Side-chain swaps in a nanobody against a peptidoglycan binding-like domain

The target is a peptidoglycan binding-like domain-containing protein from Nostocales, and the sequence used here may be one domain of it. The site combines helical surface with a loop that offers exposed backbone for hydrogen bonding.

Target sequence: MEPEVQASAVRELPSVKRGDTGSSVRLLQNILISLGYLERNLNTGNFLEQTDEAVRSFQADNGLRVDGIVGPRTWDVLGGLLWE

Starting binder, a nanobody (VHH): EVQLVESGGGLVQPGGSLRLSCAASGFTFDNYFMYWVRQAPGKGLEWVATIFKSGRRKYYVDSVKGRFTISRDNAKKSLYLQMNSLRAEDTAVYYCARGRRPGRPGENYLEYLDYRGQGTLVTVSS

Co-folded model of the target and the binder:
Amino acid sequence: MEPEVQASAVRELPSVKRGDTGSSVRLLQNILISLGYLERNLNTGNFLEQTDEAVRSFQADNGLRVDGIVGPRTWDVLGGLLWE
Amino acid sequence: EVQLVESGGGLVQPGGSLRLSCAASGFTFDNYFMYWVRQAPGKGLEWVATIFKSGRRKYYVDSVKGRFTISRDNAKKSLYLQMNSLRAEDTAVYYCARGRRPGRPGENYLEYLDYRGQGTLVTVSS
């Protein structure tokens, strides 16, 4: 019997929210800038008030829960819109 | 089939107020960023304001900040512009427009607009 390889073995992007820092936050910020939700100079890697408002606006525009938390569903929608 | 029909323009004295409306039909209103743009006599088209799909985020040209308010009612498929403290330089034909991307200050909004109404005239004169 062969071991199963689960589809989730591919690393998921971490959930990010207000207060978080790092490269996942910078990635989020670059996507939001590209989509027009965030000012061009705010790809700082620091998830602060302006990034939180931008995420909430994006969530509202796309029928997502407006909680300022970029989880799997919000990441999926962000990724889908980049290719449009 | 797509229609954007503006109304509410007219003659008003400086310092006065007007409320413009735009009735949309023939498309899924909620899927579009909406704009007000204007054209003063003898001038080119000027971006005035952008409102995001849900109405949560808005951008304004600097000359109207604090005086104009853009809003939308997605259930009624309607876009609005409340104009307060009107000045002579606000005299223009005002157009309702839609786009697939949100314009922001310092960008060429004309490239984002894919449909524009026929306009409504606002005249601010003593």

Residues are numbered sequentially along each chain, not by an antibody scheme. Nothing here is measured in a lab: the structures are predicted, and each outcome is a computed judgement of the interface.

On the target, helical Ile33, Ser34 and Leu35 lead into the loop running from Gly36 through Arg40, while another helical stretch presents Glu53, Arg56, Ser57, Ala60 and Asp61. The binder's CDR2 loop spans both parts, with its Lys53 and Ser54 hydrogen-bonded to target Asp61. Its CDR3 loop lies along the stretch from target Ile33 to Arg40. Each variant is made from, and compared with, the parent sequence, meaning the best design so far. Swaps carry forward only when a variant ranks higher.

What does R57Y do in CDR2? The variant ranks far lower. Binder Arg57 forms a salt bridge with target Glu53, hydrogen-bonds to the backbone of target Tyr37 and rests against target Ala54. With tyrosine, no reliable binding arrangement emerges, possibly because a rigid, neutral ring cannot replace arginine's flexible, charged tip.

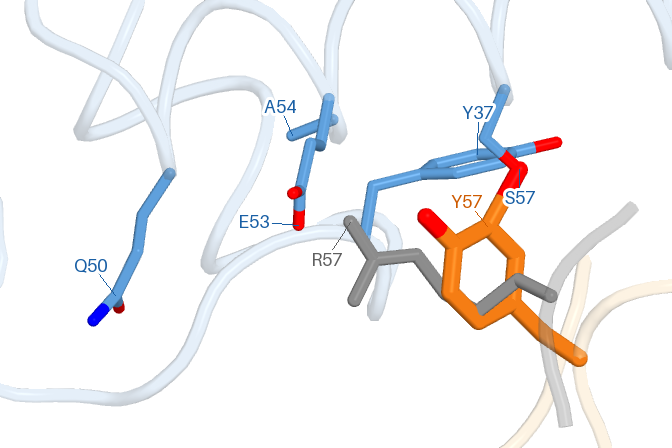
R57Y near target Tyr37, Glu53 and Ala54, with the old side chain gray, the new one orange and target residues blue. Only one of the repeated predictions is pictured each time, with dashes for its possible hydrogen bonds; only those that persist from model to model count as bonds in the text.

How does K53P fare in the same loop? It ranks far below the parent sequence. Binder Lys53 lies against target Asp61 and hydrogen-bonds to it through its own backbone. Proline lacks a backbone amide hydrogen and restricts loop shape, either of which could explain why this variant cannot be placed with confidence.

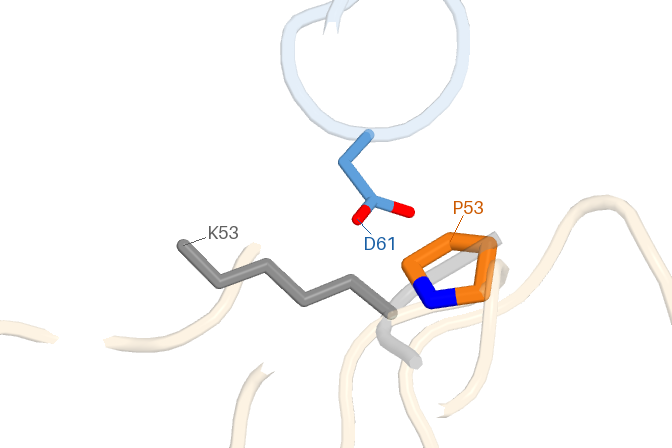
K53P beside target Asp61.

What if F52V in CDR2 is paired with R104L in CDR3? The ranking falls steeply, and the docking becomes uncertain. Binder Phe52 originally covers target Gly36, Tyr37 and Asp61, while binder Arg104 hydrogen-bonds to the backbone of target Ile33 and Leu38. Valine offers less surface and leucine has no polar tip, but their effects cannot be separated.

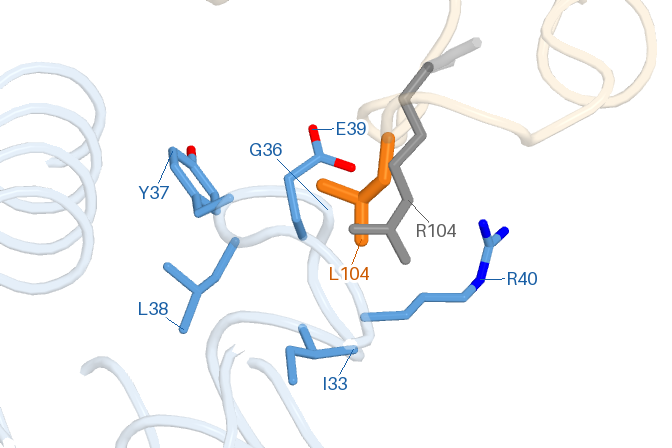
R104L laid onto the earlier pose, near target Ile33, Leu38 and Arg40.

What comes of F52G with the CDR3 swap N108Y? This pair ranks far lower and yields no dependable pose. Glycine removes the ring that meets target Gly36 and Tyr37, whereas binder Asn108 has no lasting contact to lose. The missing ring is a plausible cause, though the bulky new tyrosine may contribute.

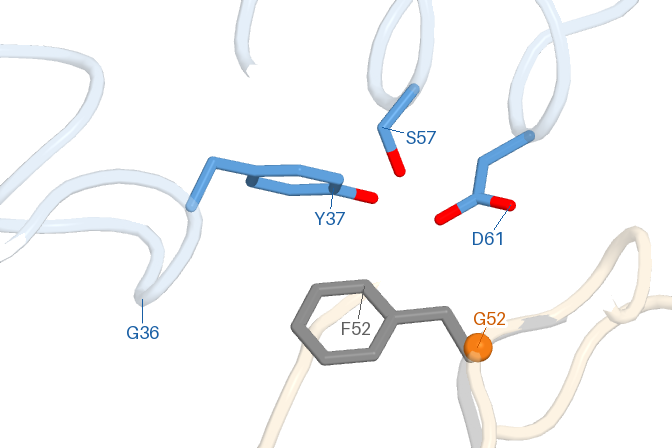
F52G laid onto the earlier pose, near target Gly36, Tyr37 and Asp61.

How do Y59D in CDR2 and R104A in CDR3 do together? They rank much lower, with no trustworthy placement. The swaps remove binder Tyr59, which hydrogen-bonds to the backbone of target Gly36, and the arginine that reaches the backbone of target Ile33 and Leu38. Either loss, or the added negative charge, might be responsible.

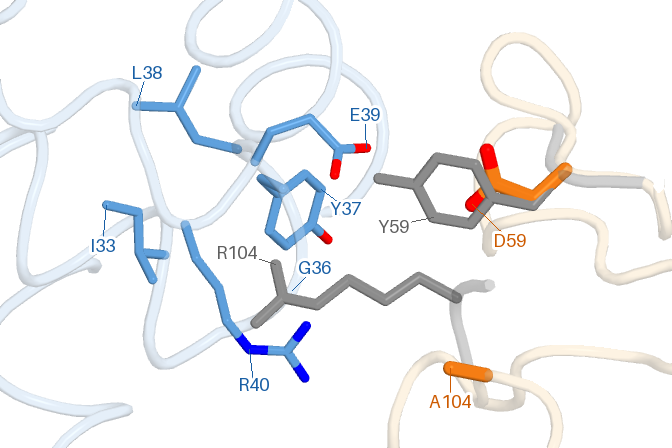
Y59D and R104A laid onto the earlier pose, near target Ile33, Gly36 and Leu38.

What happens with R56K in CDR2 plus R101N in CDR3? The variant ranks far lower, and its position on the target is unresolved. Binder Arg56 forms a salt bridge with target Glu53 and lies against target Arg56 and Ser57, while binder Arg101 only grazes target Glu84. Lysine keeps the charge, so arginine's broad, flat tip may matter, but the second swap leaves this open.

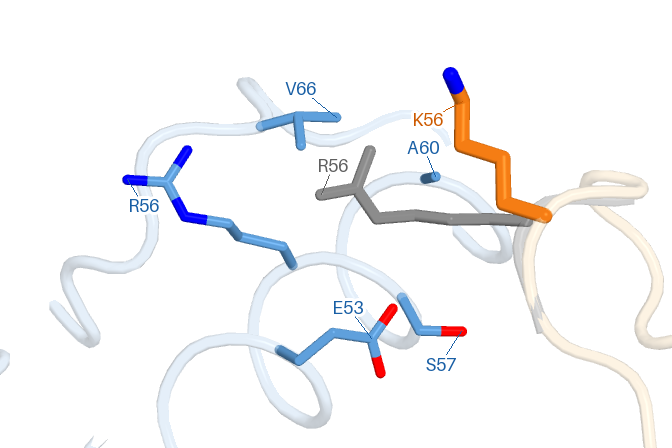
R56K laid onto the earlier pose, near target Glu53, Arg56 and Ser57.

Where does R57H rank? It comes out lower than the parent sequence. Histidine keeps the hydrogen bond to the backbone of target Tyr37 and adds one to target Ser57, but gives up the salt bridge with target Glu53. The shorter, mostly neutral side chain seems to do only part of arginine's job.

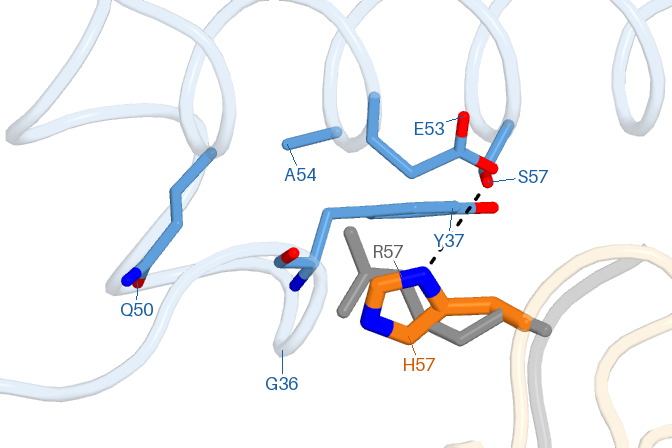
R57H near target Tyr37, Glu53 and Ser57.

What is the effect of P105S in CDR3? The ranking is about level, so the parent sequence stays. Binder Pro105 only brushes target Arg40, and serine makes no lasting contact. Binder Arg104 gains a salt bridge with target Glu39 but loses its bond to target Ile33, and binder Phe52 leaves target Gly36, so gains and losses may cancel.

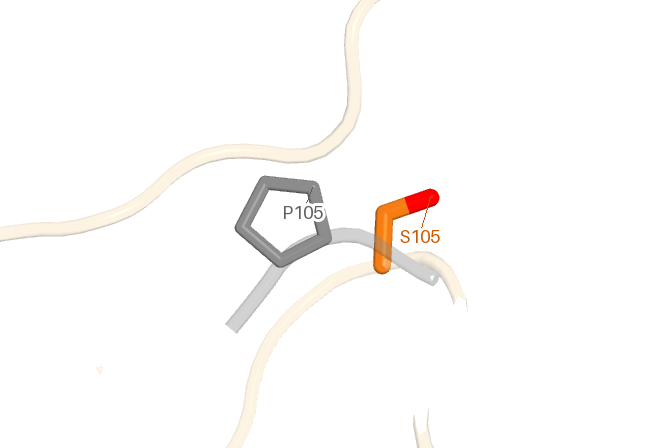
P105S, with no target residue close enough to be drawn.

What about K53R and R57Y together in CDR2? The variant ranks far lower, without a credible pose. R57Y alone already does this, so putting arginine beside target Asp61 evidently fails to rescue it. Little can be learned here about K53R itself.

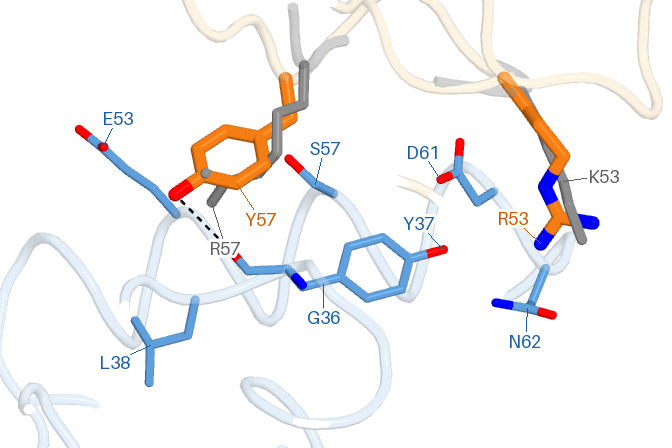
K53R and R57Y near target Tyr37, Glu53 and Asp61.

How does P102Y fare in CDR3? It ranks lower. Binder Pro102 sits against target Leu35 and Gly36, whereas tyrosine reaches only the glycine, and binder Arg104 no longer rests on target Arg40. The compact proline may fit this helix end better, or help shape CDR3.

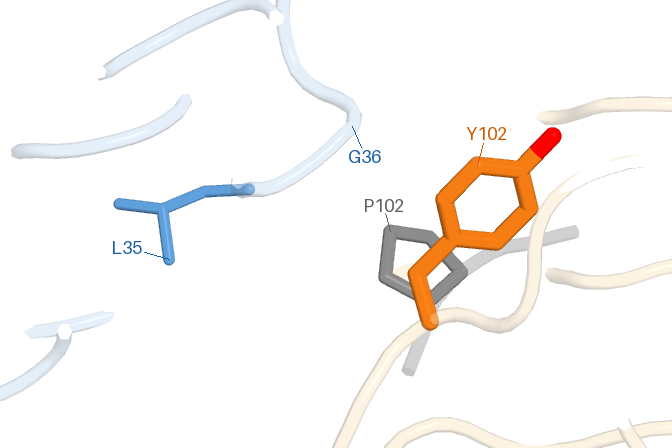
P102Y beside target Leu35 and Gly36.

What follows from Y59M in CDR2 with P105D in CDR3? The variant ranks higher and becomes the parent sequence. Methionine gives up tyrosine's hydrogen bond to the backbone of target Gly36, but binder Arg57 now bonds there, lies against target Tyr37 and forms a salt bridge with target Glu39. Binder Asp105 settles against target Arg40, whose positive charge may offset the nearby negative Glu39. Some CDR3 contacts with target Ile33 and Leu35 are lost, and neither swap can be credited alone.

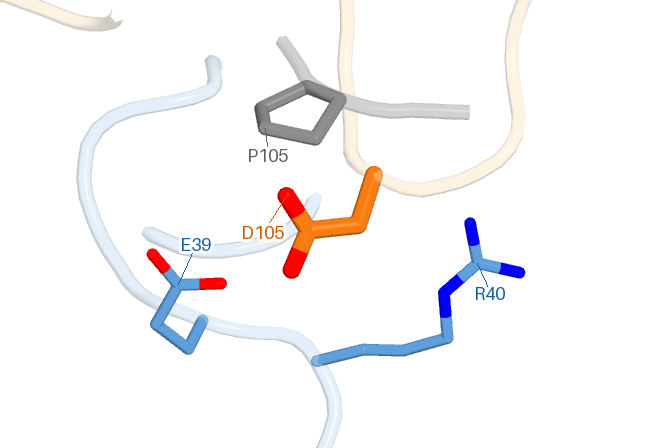
P105D near target Glu39 and Arg40, with the old binder laid onto the new pose.

What does R56H do to this new parent sequence? It ranks far lower. Histidine touches target Ser57 and Ala60 but makes no salt bridge with target Glu53. The pose shifts, and binder Phe52 and Arg57 lose contacts with the target loop, suggesting that the long arginine helps position all of CDR2.

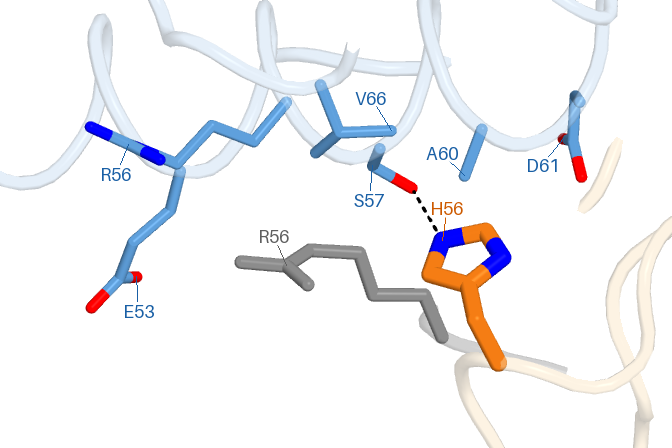
R56H near target Glu53, Ser57 and Ala60.

How does D105I compare? This variant ranks lower. Isoleucine lies against target Glu39 instead of Arg40, and binder Arg57 loses its salt bridge with that glutamate. Keeping an acid near target Arg40 appears to be worth more than relieving the repulsion from target Glu39.

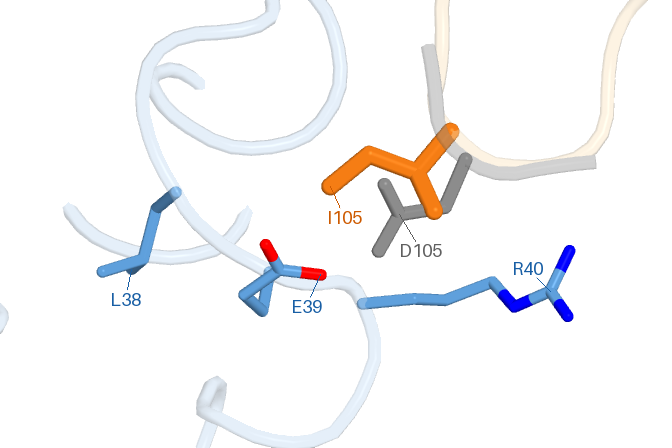
D105I near target Leu38, Glu39 and Arg40.

What if K53V in CDR2 comes with G106K in CDR3? The ranking drops sharply. Valine retains the backbone hydrogen bond to target Asp61, and lysine finds no lasting partner where glycine skimmed target Arg40, yet the binder adopts a different pose. A branched side chain, lost glycine flexibility or charge repulsion could each play a part.

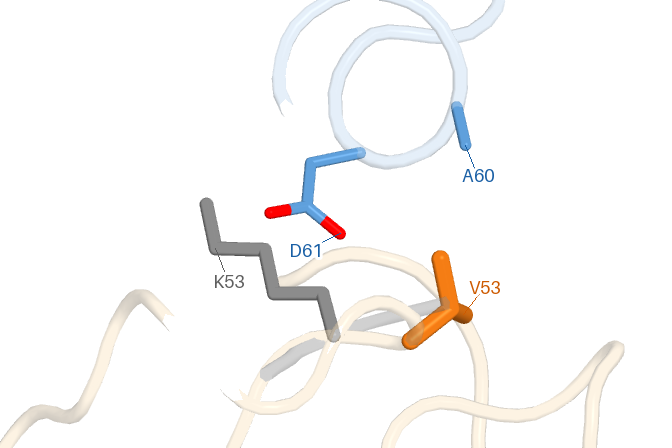
K53V beside target Ala60 and Asp61.

Where do F33M in CDR1 and R57T in CDR2 leave the design? It ranks far lower. Binder Phe33 has only glancing contact with target Tyr37 and Asp61, and methionine has none that persists. Threonine hydrogen-bonds to target Ser57 in place of arginine's contacts with target Gly36, Tyr37 and Glu39, and binder Lys53 loses its bond to target Asp61. Losing arginine fits the earlier results at this position, although F33M may share the blame.

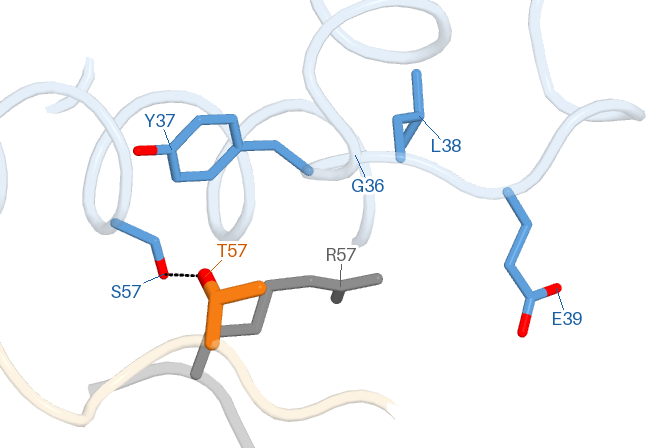
R57T near target Gly36, Tyr37, Glu39 and Ser57.

What does R104P do in CDR3? It ranks higher and is carried forward as the parent sequence. By this stage binder Arg104 only rests on target Ser34, whereas proline covers both Ile33 and Ser34. Binder Arg101 now lies against target Leu35 and hydrogen-bonds to its backbone, though binder Arg57 loses its salt bridge with target Glu39. Proline may hold CDR3 in a shape that suits the helix end.

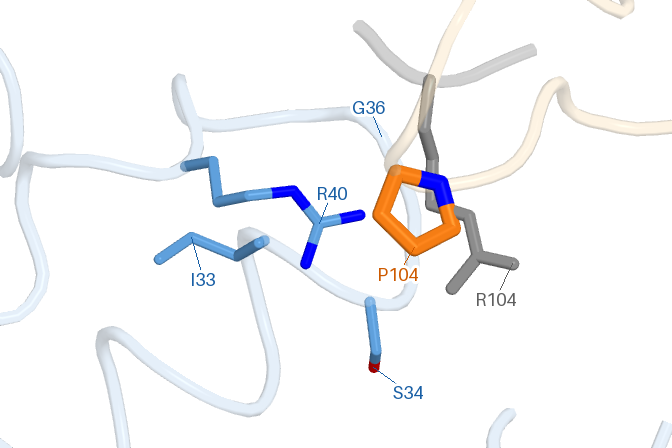
R104P near target Ile33, Ser34 and Gly36.

How does the neighbouring swap G103T fare? The variant ranks far lower. Binder Gly103 lightly touches target Ser34 and Gly36, and threonine makes no lasting contact. Binder Asp105 loses a salt bridge with target Arg40, and binder Arg57 its bond to the backbone of target Tyr37. Glycine may permit a turn that threonine cannot easily adopt.

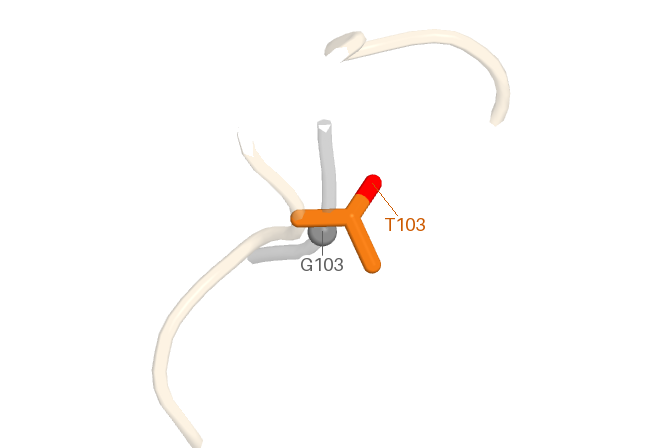
G103T with the old binder laid onto the new pose and no target residue close enough to be drawn.

What is the effect of F52Y in CDR2? It ranks much lower. The ring still meets target Gly36 and Tyr37 and even gains a hydrogen bond to the backbone of that glycine. However, binder Arg101 lets go of target Leu35, and binder Pro104 of target Ile33. Accommodating the hydroxyl may cost CDR3 its fit.

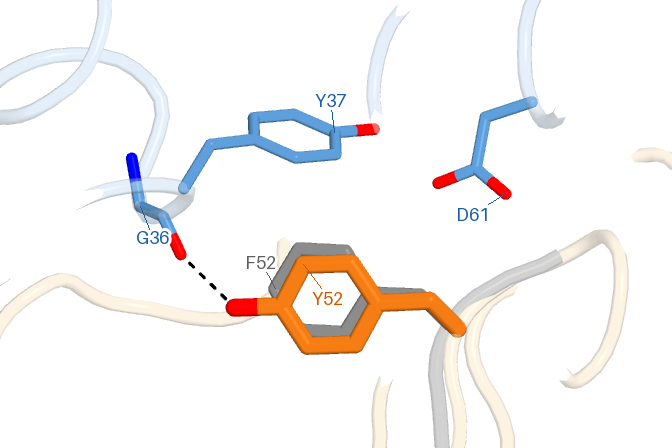
F52Y near target Gly36, Tyr37 and Asp61.

What happens when M59Y and P104R restore two starting residues? The variant ranks far lower. Binder Met59 scarcely meets target Gly36, and tyrosine does not recover its original hydrogen bond there. Arginine trades proline's contacts with target Ile33 and Ser34 for a salt bridge with target Glu39. The pose shifts, and binder Arg57 and Arg101 lose bonds to the backbone of target Gly36 and Leu35, respectively. Either swap could drive this.

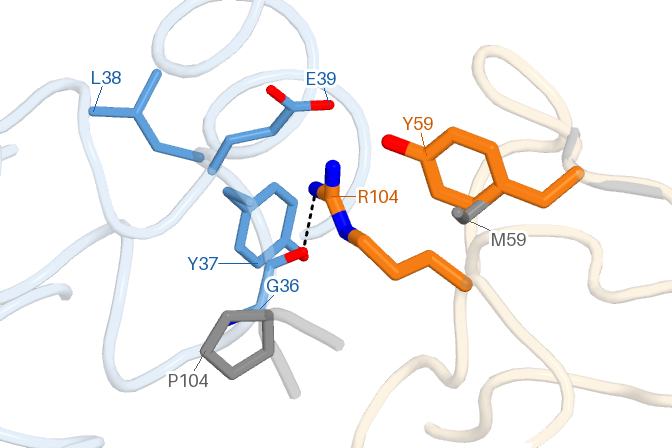
M59Y and P104R near target Gly36, Tyr37 and Glu39, with the old binder laid onto the new pose.

The best design overall carries Y59M, R104P and P105D. It ranks far higher than the start, and its predicted interface is moderately confident.

Final sequence: EVQLVESGGGLVQPGGSLRLSCAASGFTFDNYFMYWVRQAPGKGLEWVATIFKSGRRKMYVDSVKGRFTISRDNAKKSLYLQMNSLRAEDTAVYYCARGRRPGPDGENYLEYLDYRGQGTLVTVSS

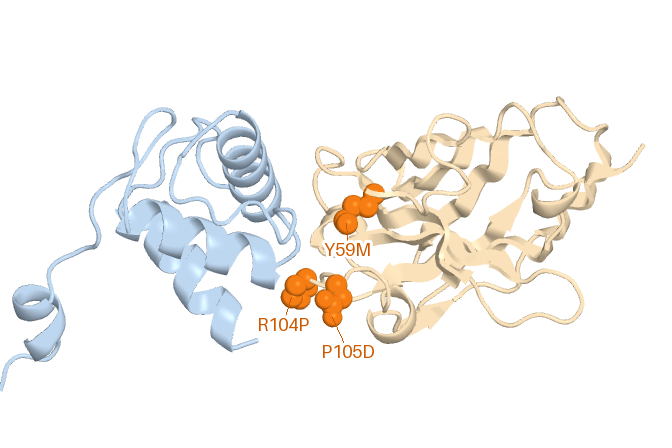
The whole final complex, with the target pale blue, the binder pale orange and the side chains that differ from the start as orange spheres.

For this target, the predictions favor a CDR2 that bridges helix and loop. That means phenylalanine at binder position 52 against target Gly36 and Tyr37, with binder Lys53 and Ser54 hydrogen-bonding to target Asp61. Arginine is preferred at binder position 56, to reach target Glu53, and at 57, to bond to the backbone of target Gly36 and Tyr37.

In CDR3 they favor a close fit around the helix end: binder Arg101 on target Leu35, a compact Pro102, Gly103 and Pro104 stretch that brings the second proline onto target Ile33 and Ser34, and binder Asp105 paired with target Arg40. They argue against replacing either CDR2 arginine, and against proline at binder position 53, tyrosine at 52 or 102, threonine at 103 and isoleucine at 105. They also warn against gaining one hydrogen bond or salt bridge at the cost of the contacts along target Ile33 to Tyr37.